The surface that this binder covers is largely helical and rich in leucine, valine and phenylalanine, with polar residues and stretches of loop alongside. It belongs to a BadM/Rrf2 family transcriptional regulator from Thermanaerovibrio acidaminovorans. The binder is a 63-residue minibinder that lays two helices against it.

Target sequence: MGNVIRFSEATSIALHACLLLSAPGAGRMTSGELASRIGASEAHLSKVVQHLTRAGILRSKSGPGGGVELAADPSRLKLLDVYEAMEGKSSKGGCPLGKGLCPFGGRCLFGGLMGRVEDQVLDFLARTTLGDFWKGERQFVD

Starting binder: SSIPRKFRFFLNLLDDFEEFLRILEEIRRRGGDERGELISEEAIEEAFRFFEGIFFFFFNIFS

This is the structural model for those sequences.
């Protein structure tokens, strides 16, 4: 059974935290500051930060003056890297609505629409860096 | 004169959701699939949750 795309609360917190830390002029922030800005509990954020630190995406410093910061250049860190650190590697092995089979029976009543939606989301995550996010309003469609 | 890429991406998701709703309405109007079989309410709810999760996530990220 392949992984389908999903957006857990933990993953949403992870991406939001990384985006905040990638903002121009952003430096190290405490977990409390991040939690306050995200609107998440400090306990939940702390677990997310721990996970992202193990993945090499964040770096933390304990003690007075400590906090959390990006461990990598935001112009090189894809949104998909953060997503996969939290959810695991994505695959297109099954229907996004079910665990390998379409919940409406063997034939897809949506003509593959859900798979195409998943492809669009994964493509966006793979093509967008944390740095691009802060400059994204200047990218234009030909 | 151009639409930013992340705004275009979000509009494409909305177009996909509208297509989903059109397909659901056709299924509901027919009273089932092509063979008249009933469609599980749980499966329909899962389809809505799939879109809700995507929209909620990107709304939080883009706002």
């Amino acid at each position: 059974m392949g992984n389908v795309i999903r957006f857990s609360e933990a993953t949403s917190i992870a991406l939001h935290a990384c985006l905040l830390l990638s903002a121009p002029g952003a430096g190290r922030m405490t977990s409390g500051e991040l939690a306050s800005r995200i609107g998440a509990s400090e306990a939940h954020l702390s677990k997310v930060v721990q996970h992202l630190t193990r993945a090499g995406i964040l770096r933390s410093k304990s003690g007075p003056g400590g906090g959390v910061e990006l461990a990598a250049d935001p112009s090189r860190l894809k949104l998909l890297d953060v997503y996969e650190a939290m959810e695991g590697k994505s695959s297109k092995g099954g229907c996004p609505l079910g665990k390998g089979l379409c919940p409406f029976g063997g034939r897809c009543l949506f003509g593959g629409l859900m798979g195409r939606v998943e492809d669009q989301v994964l493509d966006f995550l793979a093509r967008t860096t944390l740095g691009d996010f802060w400059k994204g309003e200047r990218q234009f469609v030909d | 004169s151009s639409i930013p890429r992340k705004f275009r991406f979000f509009l494409n998701l909305l177009d996909d959701f509208e297509e989903f709703l059109r397909i659901l309405e056709e299924i509901r109007r027919r009273g089932g699939d092509e063979r008249g079989e009933l469609i599980s309410e749980e499966a329909i709810e899962e389809a809505f949750r799939f879109f809700e999760g995507i929209f909620f996530f990107f709304f939080n990220i883009f706002s």

All structures and binding changes described here are computed predictions, not experimental observations. Each candidate is made from the best design so far, called the reference, and compared with it. Replacements are always in the binder.

The pair I3Q and R8K is predicted to preserve the starting design's affinity. I3 only grazes the target's tail, and R8 rests against target V141. Neither new side chain holds a steady contact, so these interactions appear dispensable. The reference is unchanged.

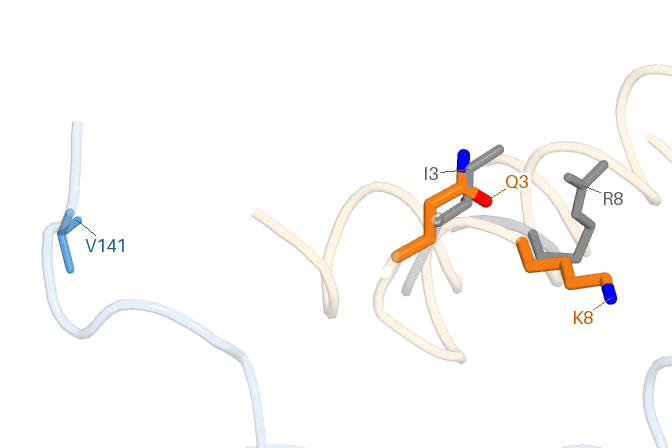
I3Q and R8K near target V141, with old side chains in gray, new ones in orange and target residues in blue. Each close-up shows one of several predicted models, with close polar atoms joined by dashes; the description keeps to bonds found in a majority of the models.

Relative to the reference, E46Y with I61M seems to disfavor complex formation. Position 46 in helix 2 remains marginal, and M61 meets target L19 and F133 just as isoleucine does. Elsewhere, binder D16 loses its hydrogen bond to target Q120, and binder F58 leaves target V121. Neither replacement can be singled out, and both are dropped.

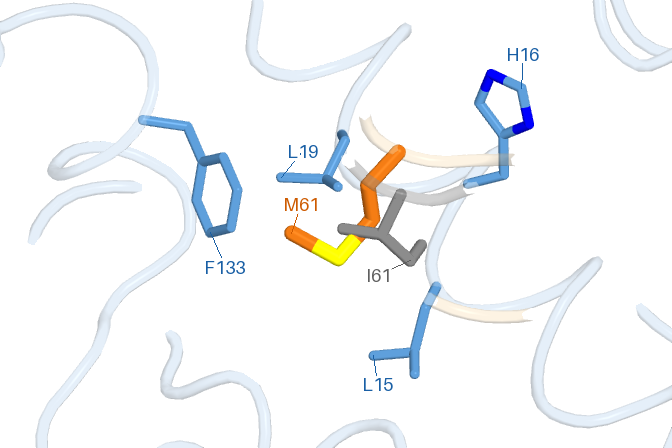
I61M beside target L15, H16, L19 and F133.

As far as predicted binding goes, F50I is neutral. The ring in helix 2 lies against target P96, L97, M114 and V117, whereas isoleucine reaches only target R6. New packing by helix 1 on target L113 and F140 may compensate. The reference keeps F50.

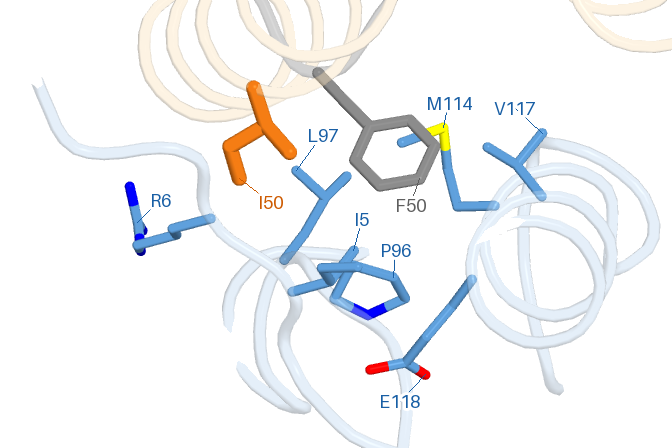
F50I among target R6, P96, L97, M114 and V117.

In this model, A47K appears to leave the binder worse at binding. The helix 2 alanine touches target L97, while lysine lies along M114 and forms a salt bridge with E118. However, the binder shifts, losing its hydrogen bond to target Q120 and packing on P96 and V121. The new ion pair apparently does not repay this rearrangement, and A47K is set aside.

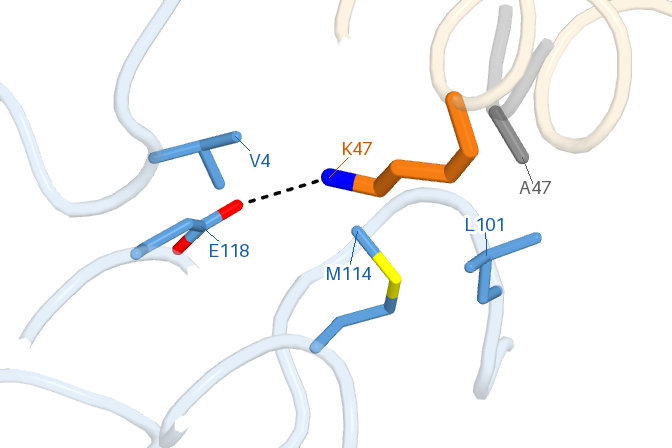
A47K near target M114 and E118, with the old binder superimposed on the new pose.

In silico, the P4E variant's affinity is on par with the reference. Proline in the N-terminal loop touches target E137, and glutamate finds no lasting partner. Binder S2 gains a hydrogen bond to the backbone of target F133, suggesting that this end can settle in different ways. P4 stays.

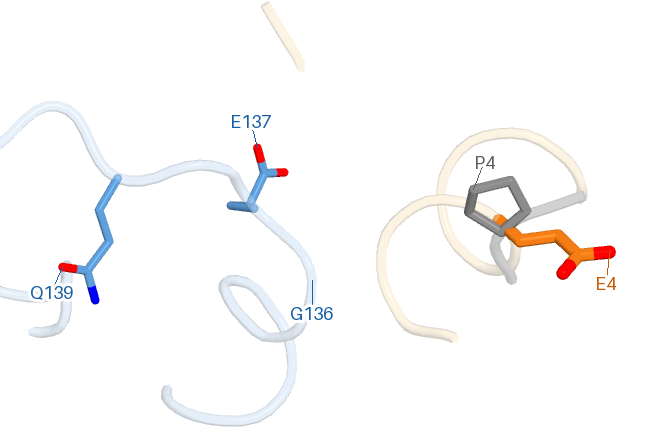
P4E near target G136, E137 and Q139.

Together, F20W and L24F are predicted to reduce affinity. In helix 1, both original residues cover target F110, and F20 also reaches M114. Tryptophan retains only F110, while F24 has no stable contact. The larger side chains may fit this patch poorly, though their effects cannot be separated. Neither is kept.

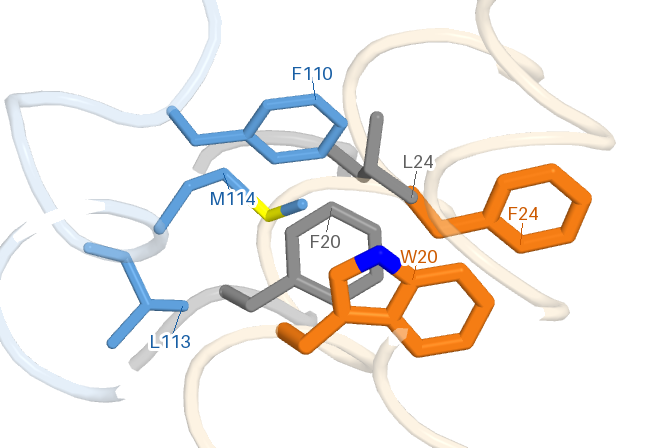
F20W and L24F around target F110, L113 and M114.

Relative to the reference, R5N with F62D seems to disfavor complex formation. R5 in helix 1 hydrogen-bonds to target Q139, whereas asparagine merely brushes F124 and T128. At the end of helix 2, F62 packs against target F124 and F133, rings that a charged aspartate is ill suited to cover, and D62 disengages. Either loss could be responsible, and the reference stands.

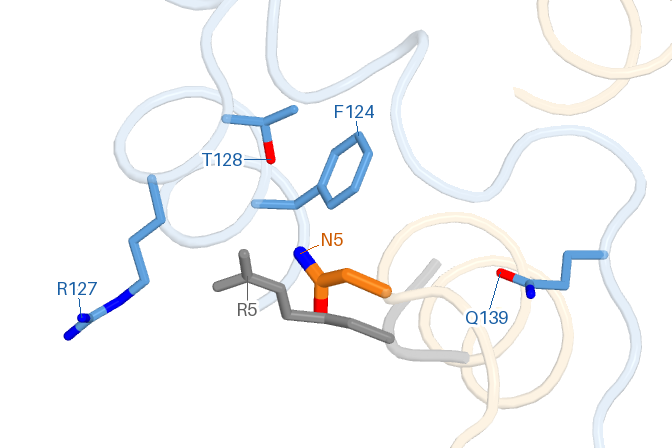
R5N near target F124, T128 and Q139.

For modelled binding, S2D is neutral. Serine in the N-terminal loop touches target F140, and aspartate makes no persistent contact. This peripheral interaction seems to contribute little, and S2D is not adopted.

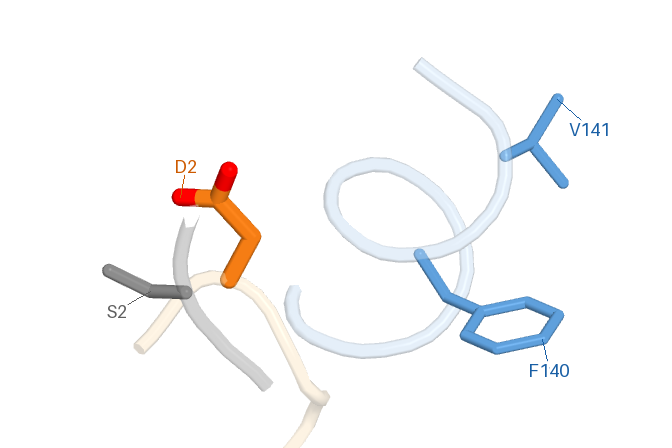
S2D near target F140 and V141.

In this model, E19L with F58W leaves the binder worse at binding. L19 in helix 1 keeps the glutamate's contact with target L113. In helix 2, F58 nestles among target F7, V121, F124 and L125, but tryptophan holds none of them. An oversized ring is a plausible cause, although the pairing prevents a firm assignment. Both are discarded.

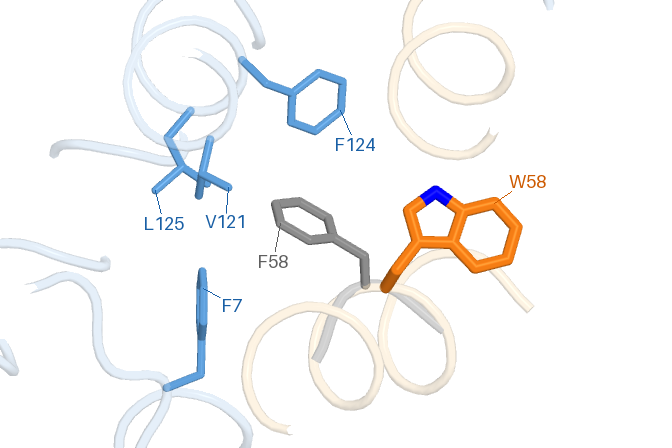
F58W with target F7, V121, F124 and L125.

In silico, the affinity of the I27L and F58H variant declines relative to the reference. I27 in helix 1 packs against target L109, which leucine only skims. Histidine loses the whole set of F58 contacts, perhaps because a smaller, polar ring suits this hydrophobic hollow poorly. Either replacement may contribute, and neither is retained.

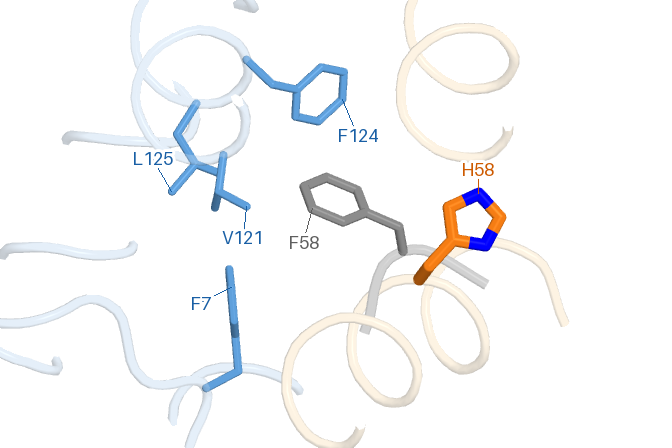
F58H with target F7, V121, F124 and L125.

G53N, compared with the reference, is predicted to enhance affinity. Glycine in helix 2 has no side chain and scarcely reaches target F7. Asparagine packs against that residue and hydrogen-bonds to its backbone. Loops often leave backbone groups available for such bonds, and this one probably explains the gain. The candidate becomes the reference.

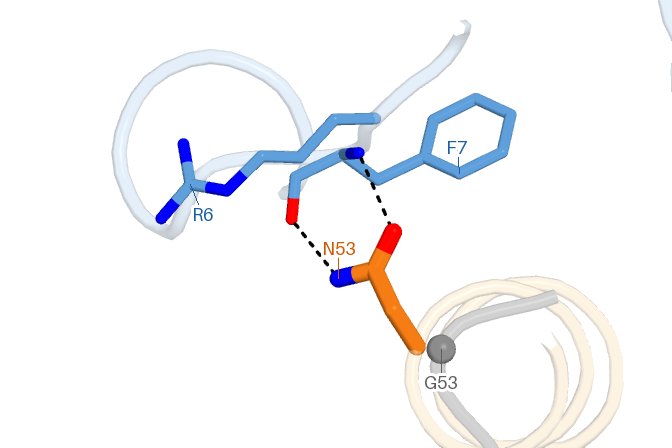
G53N beside target R6 and F7.

Relative to this new reference, A47M with I61L seems to favor complex formation. Methionine keeps alanine's contact with target L97 and extends to F110 and M114. Being flexible and uncharged, it may suit this nonpolar patch better than lysine does. L61 retains target L19 and F133 and adds H16, while binder E42 and E46 gain packing on target L101 and P96, respectively. The credit cannot be divided, and both replacements join N53 in the reference.

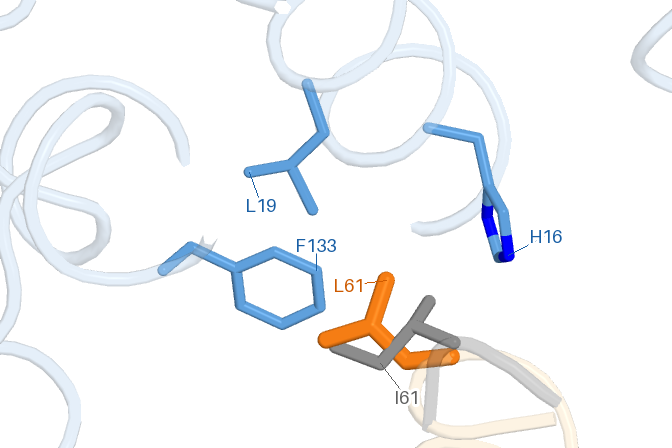
I61L beside target H16, L19 and F133.

As far as predicted binding goes, N53D with F57W is strongly detrimental. Aspartate lacks asparagine's amide hydrogen-bond donor, and the bond to the backbone of target F7 disappears. F57 in helix 2 contacts target F7, S12 and L15. Tryptophan gives up S12 and reaches F124 and L125, while binder F58 loses target F7. Both the missing bond and crowding between neighboring rings could matter. The reference is unchanged.

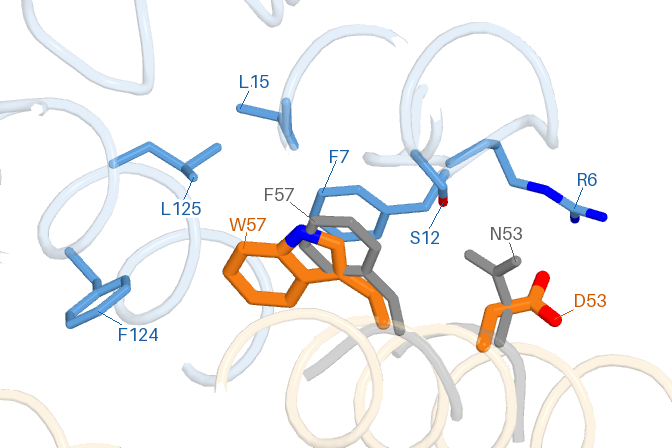
N53D and F57W among target F7, S12, L15, F124 and L125.

In this model, K6R with I23M leaves the binder no better or worse at binding. In helix 1, arginine keeps lysine's packing on target F124 but not its salt bridge with E137. Methionine covers target F110 as isoleucine does. The salt bridge appears expendable, and the pair is not carried forward.

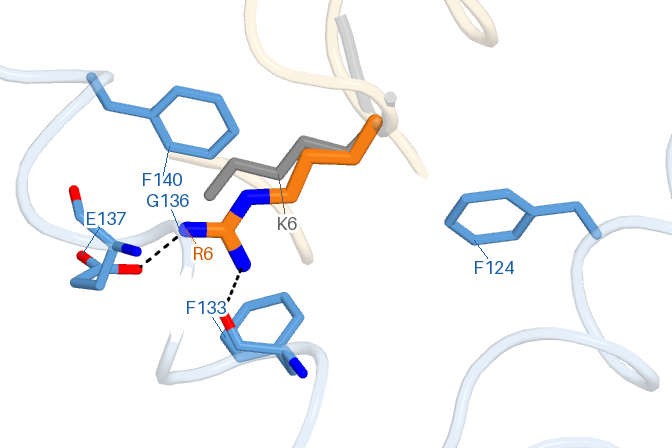
K6R near target F124, F133 and E137.

In silico, the affinity of the variant with I23M alone is on par with the reference. Target F110 stays covered, suggesting that either aliphatic side chain serves. The bridge from binder K6 to target E137 vanishes here too, even with lysine present, so it seems fragile. I23 remains.

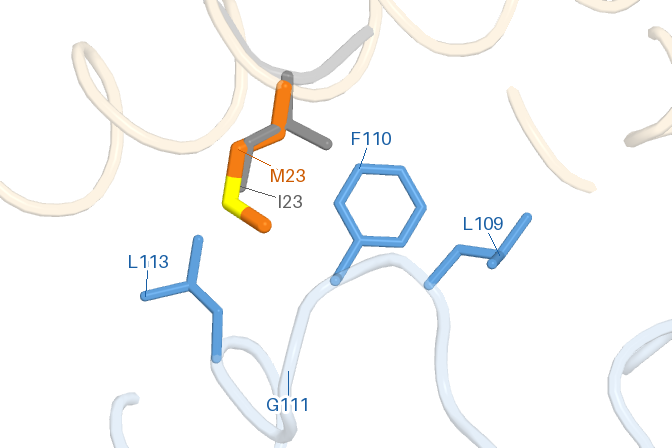
I23M beside target L109, F110 and L113.

F58I, compared with the reference, is predicted to reduce affinity sharply. Isoleucine fails to keep the ring's contacts with target F7, V121 and F124, and neighboring binder residues F57 and L61 lose target S12 and H16, respectively. This replacement isolates position 58 and shows that hydrophobicity alone is insufficient in the model. Since tryptophan and histidine also disengage, the site appears to need phenylalanine's combination of size, shape and nonpolarity. F58 stays.

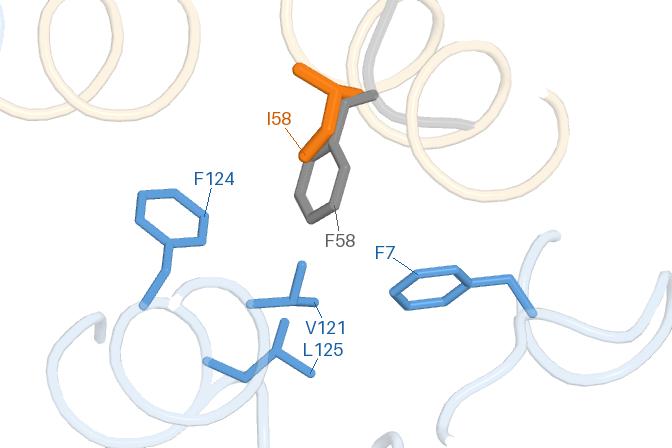
F58I with target F7, V121, F124 and L125.

Relative to the reference, I23Y seems to disfavor complex formation. Tyrosine keeps target F110, adds packing on L109 and hydrogen-bonds to the L109 backbone. Yet binder I27 loses both of those residues, and binder E19 trades packing on target L113 for a salt bridge with R116. The rigid ring may displace its neighbors in a way that methionine does not. It is not kept.

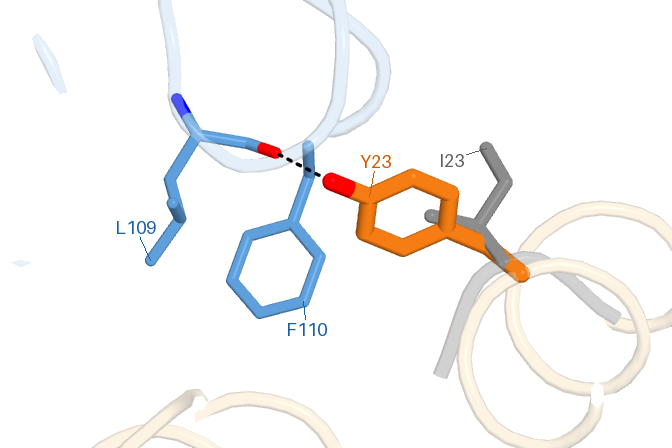
I23Y beside target L109 and F110.

For predicted binding, I3K is neutral. Neither side chain at this loop position engages the target steadily, consistent with the earlier tolerance of glutamine. The reference stands.

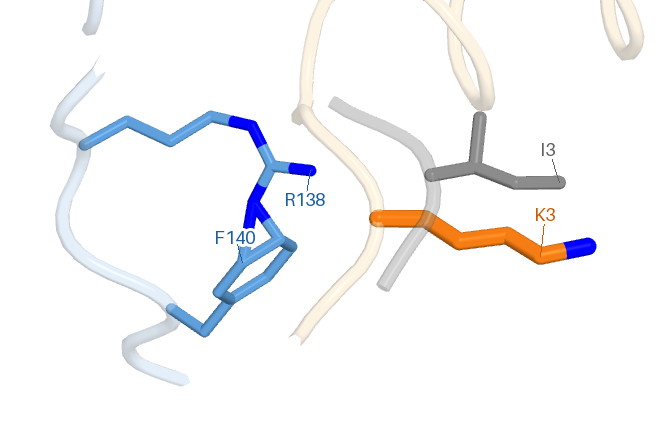
I3K near target R138 and F140.

The best design overall carries A47M, G53N and I61L. It is predicted to bind far better than the starting design, and its interface is modelled with confidence.

Final binder: SSIPRKFRFFLNLLDDFEEFLRILEEIRRRGGDERGELISEEAIEEMFRFFENIFFFFFNLFS

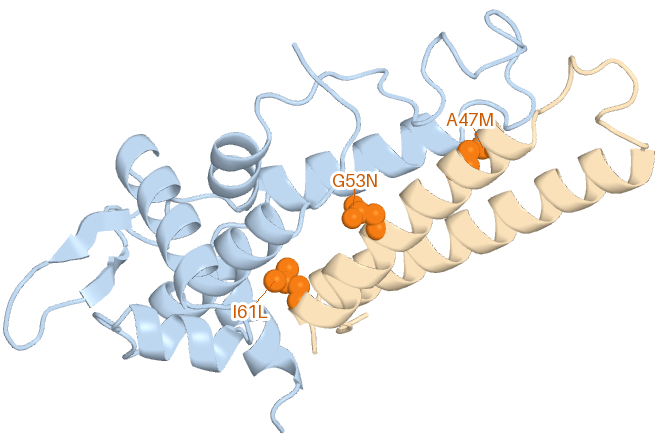
The final complex, with the target in pale blue, the binder in pale orange and side chains that differ from the start as orange spheres.

The predictions favor a binder that covers this target's hydrophobic surface with closely fitted side chains. The clearest preference is for phenylalanine at binder position 58, against target F7, V121 and F124. Nearby, the favored design places F57 on target F7, S12 and L15, L61 on H16, L19 and F133, and F62 on F124 and F133. Asparagine at position 53 supplies a hydrogen bond to the backbone of target F7. Methionine at 47, favored together with L61, spans target L97, F110 and M114. Helix 1 covers target F110 with F20 and aliphatic residues at 23, 24 and 27, while binder D16 hydrogen-bonds to target Q120. The N-terminal loop is tolerant, and position 50 accepts isoleucine.

The predictions argue against isoleucine at 58, lysine at 47 and tyrosine at 23. With less certainty, because they are tested in pairs, they also discourage larger side chains at 20, 24, 57 and 58, histidine at 58, and aspartate at 53 or 62. A new polar bond appears worthwhile here only when the surrounding hydrophobic packing largely survives.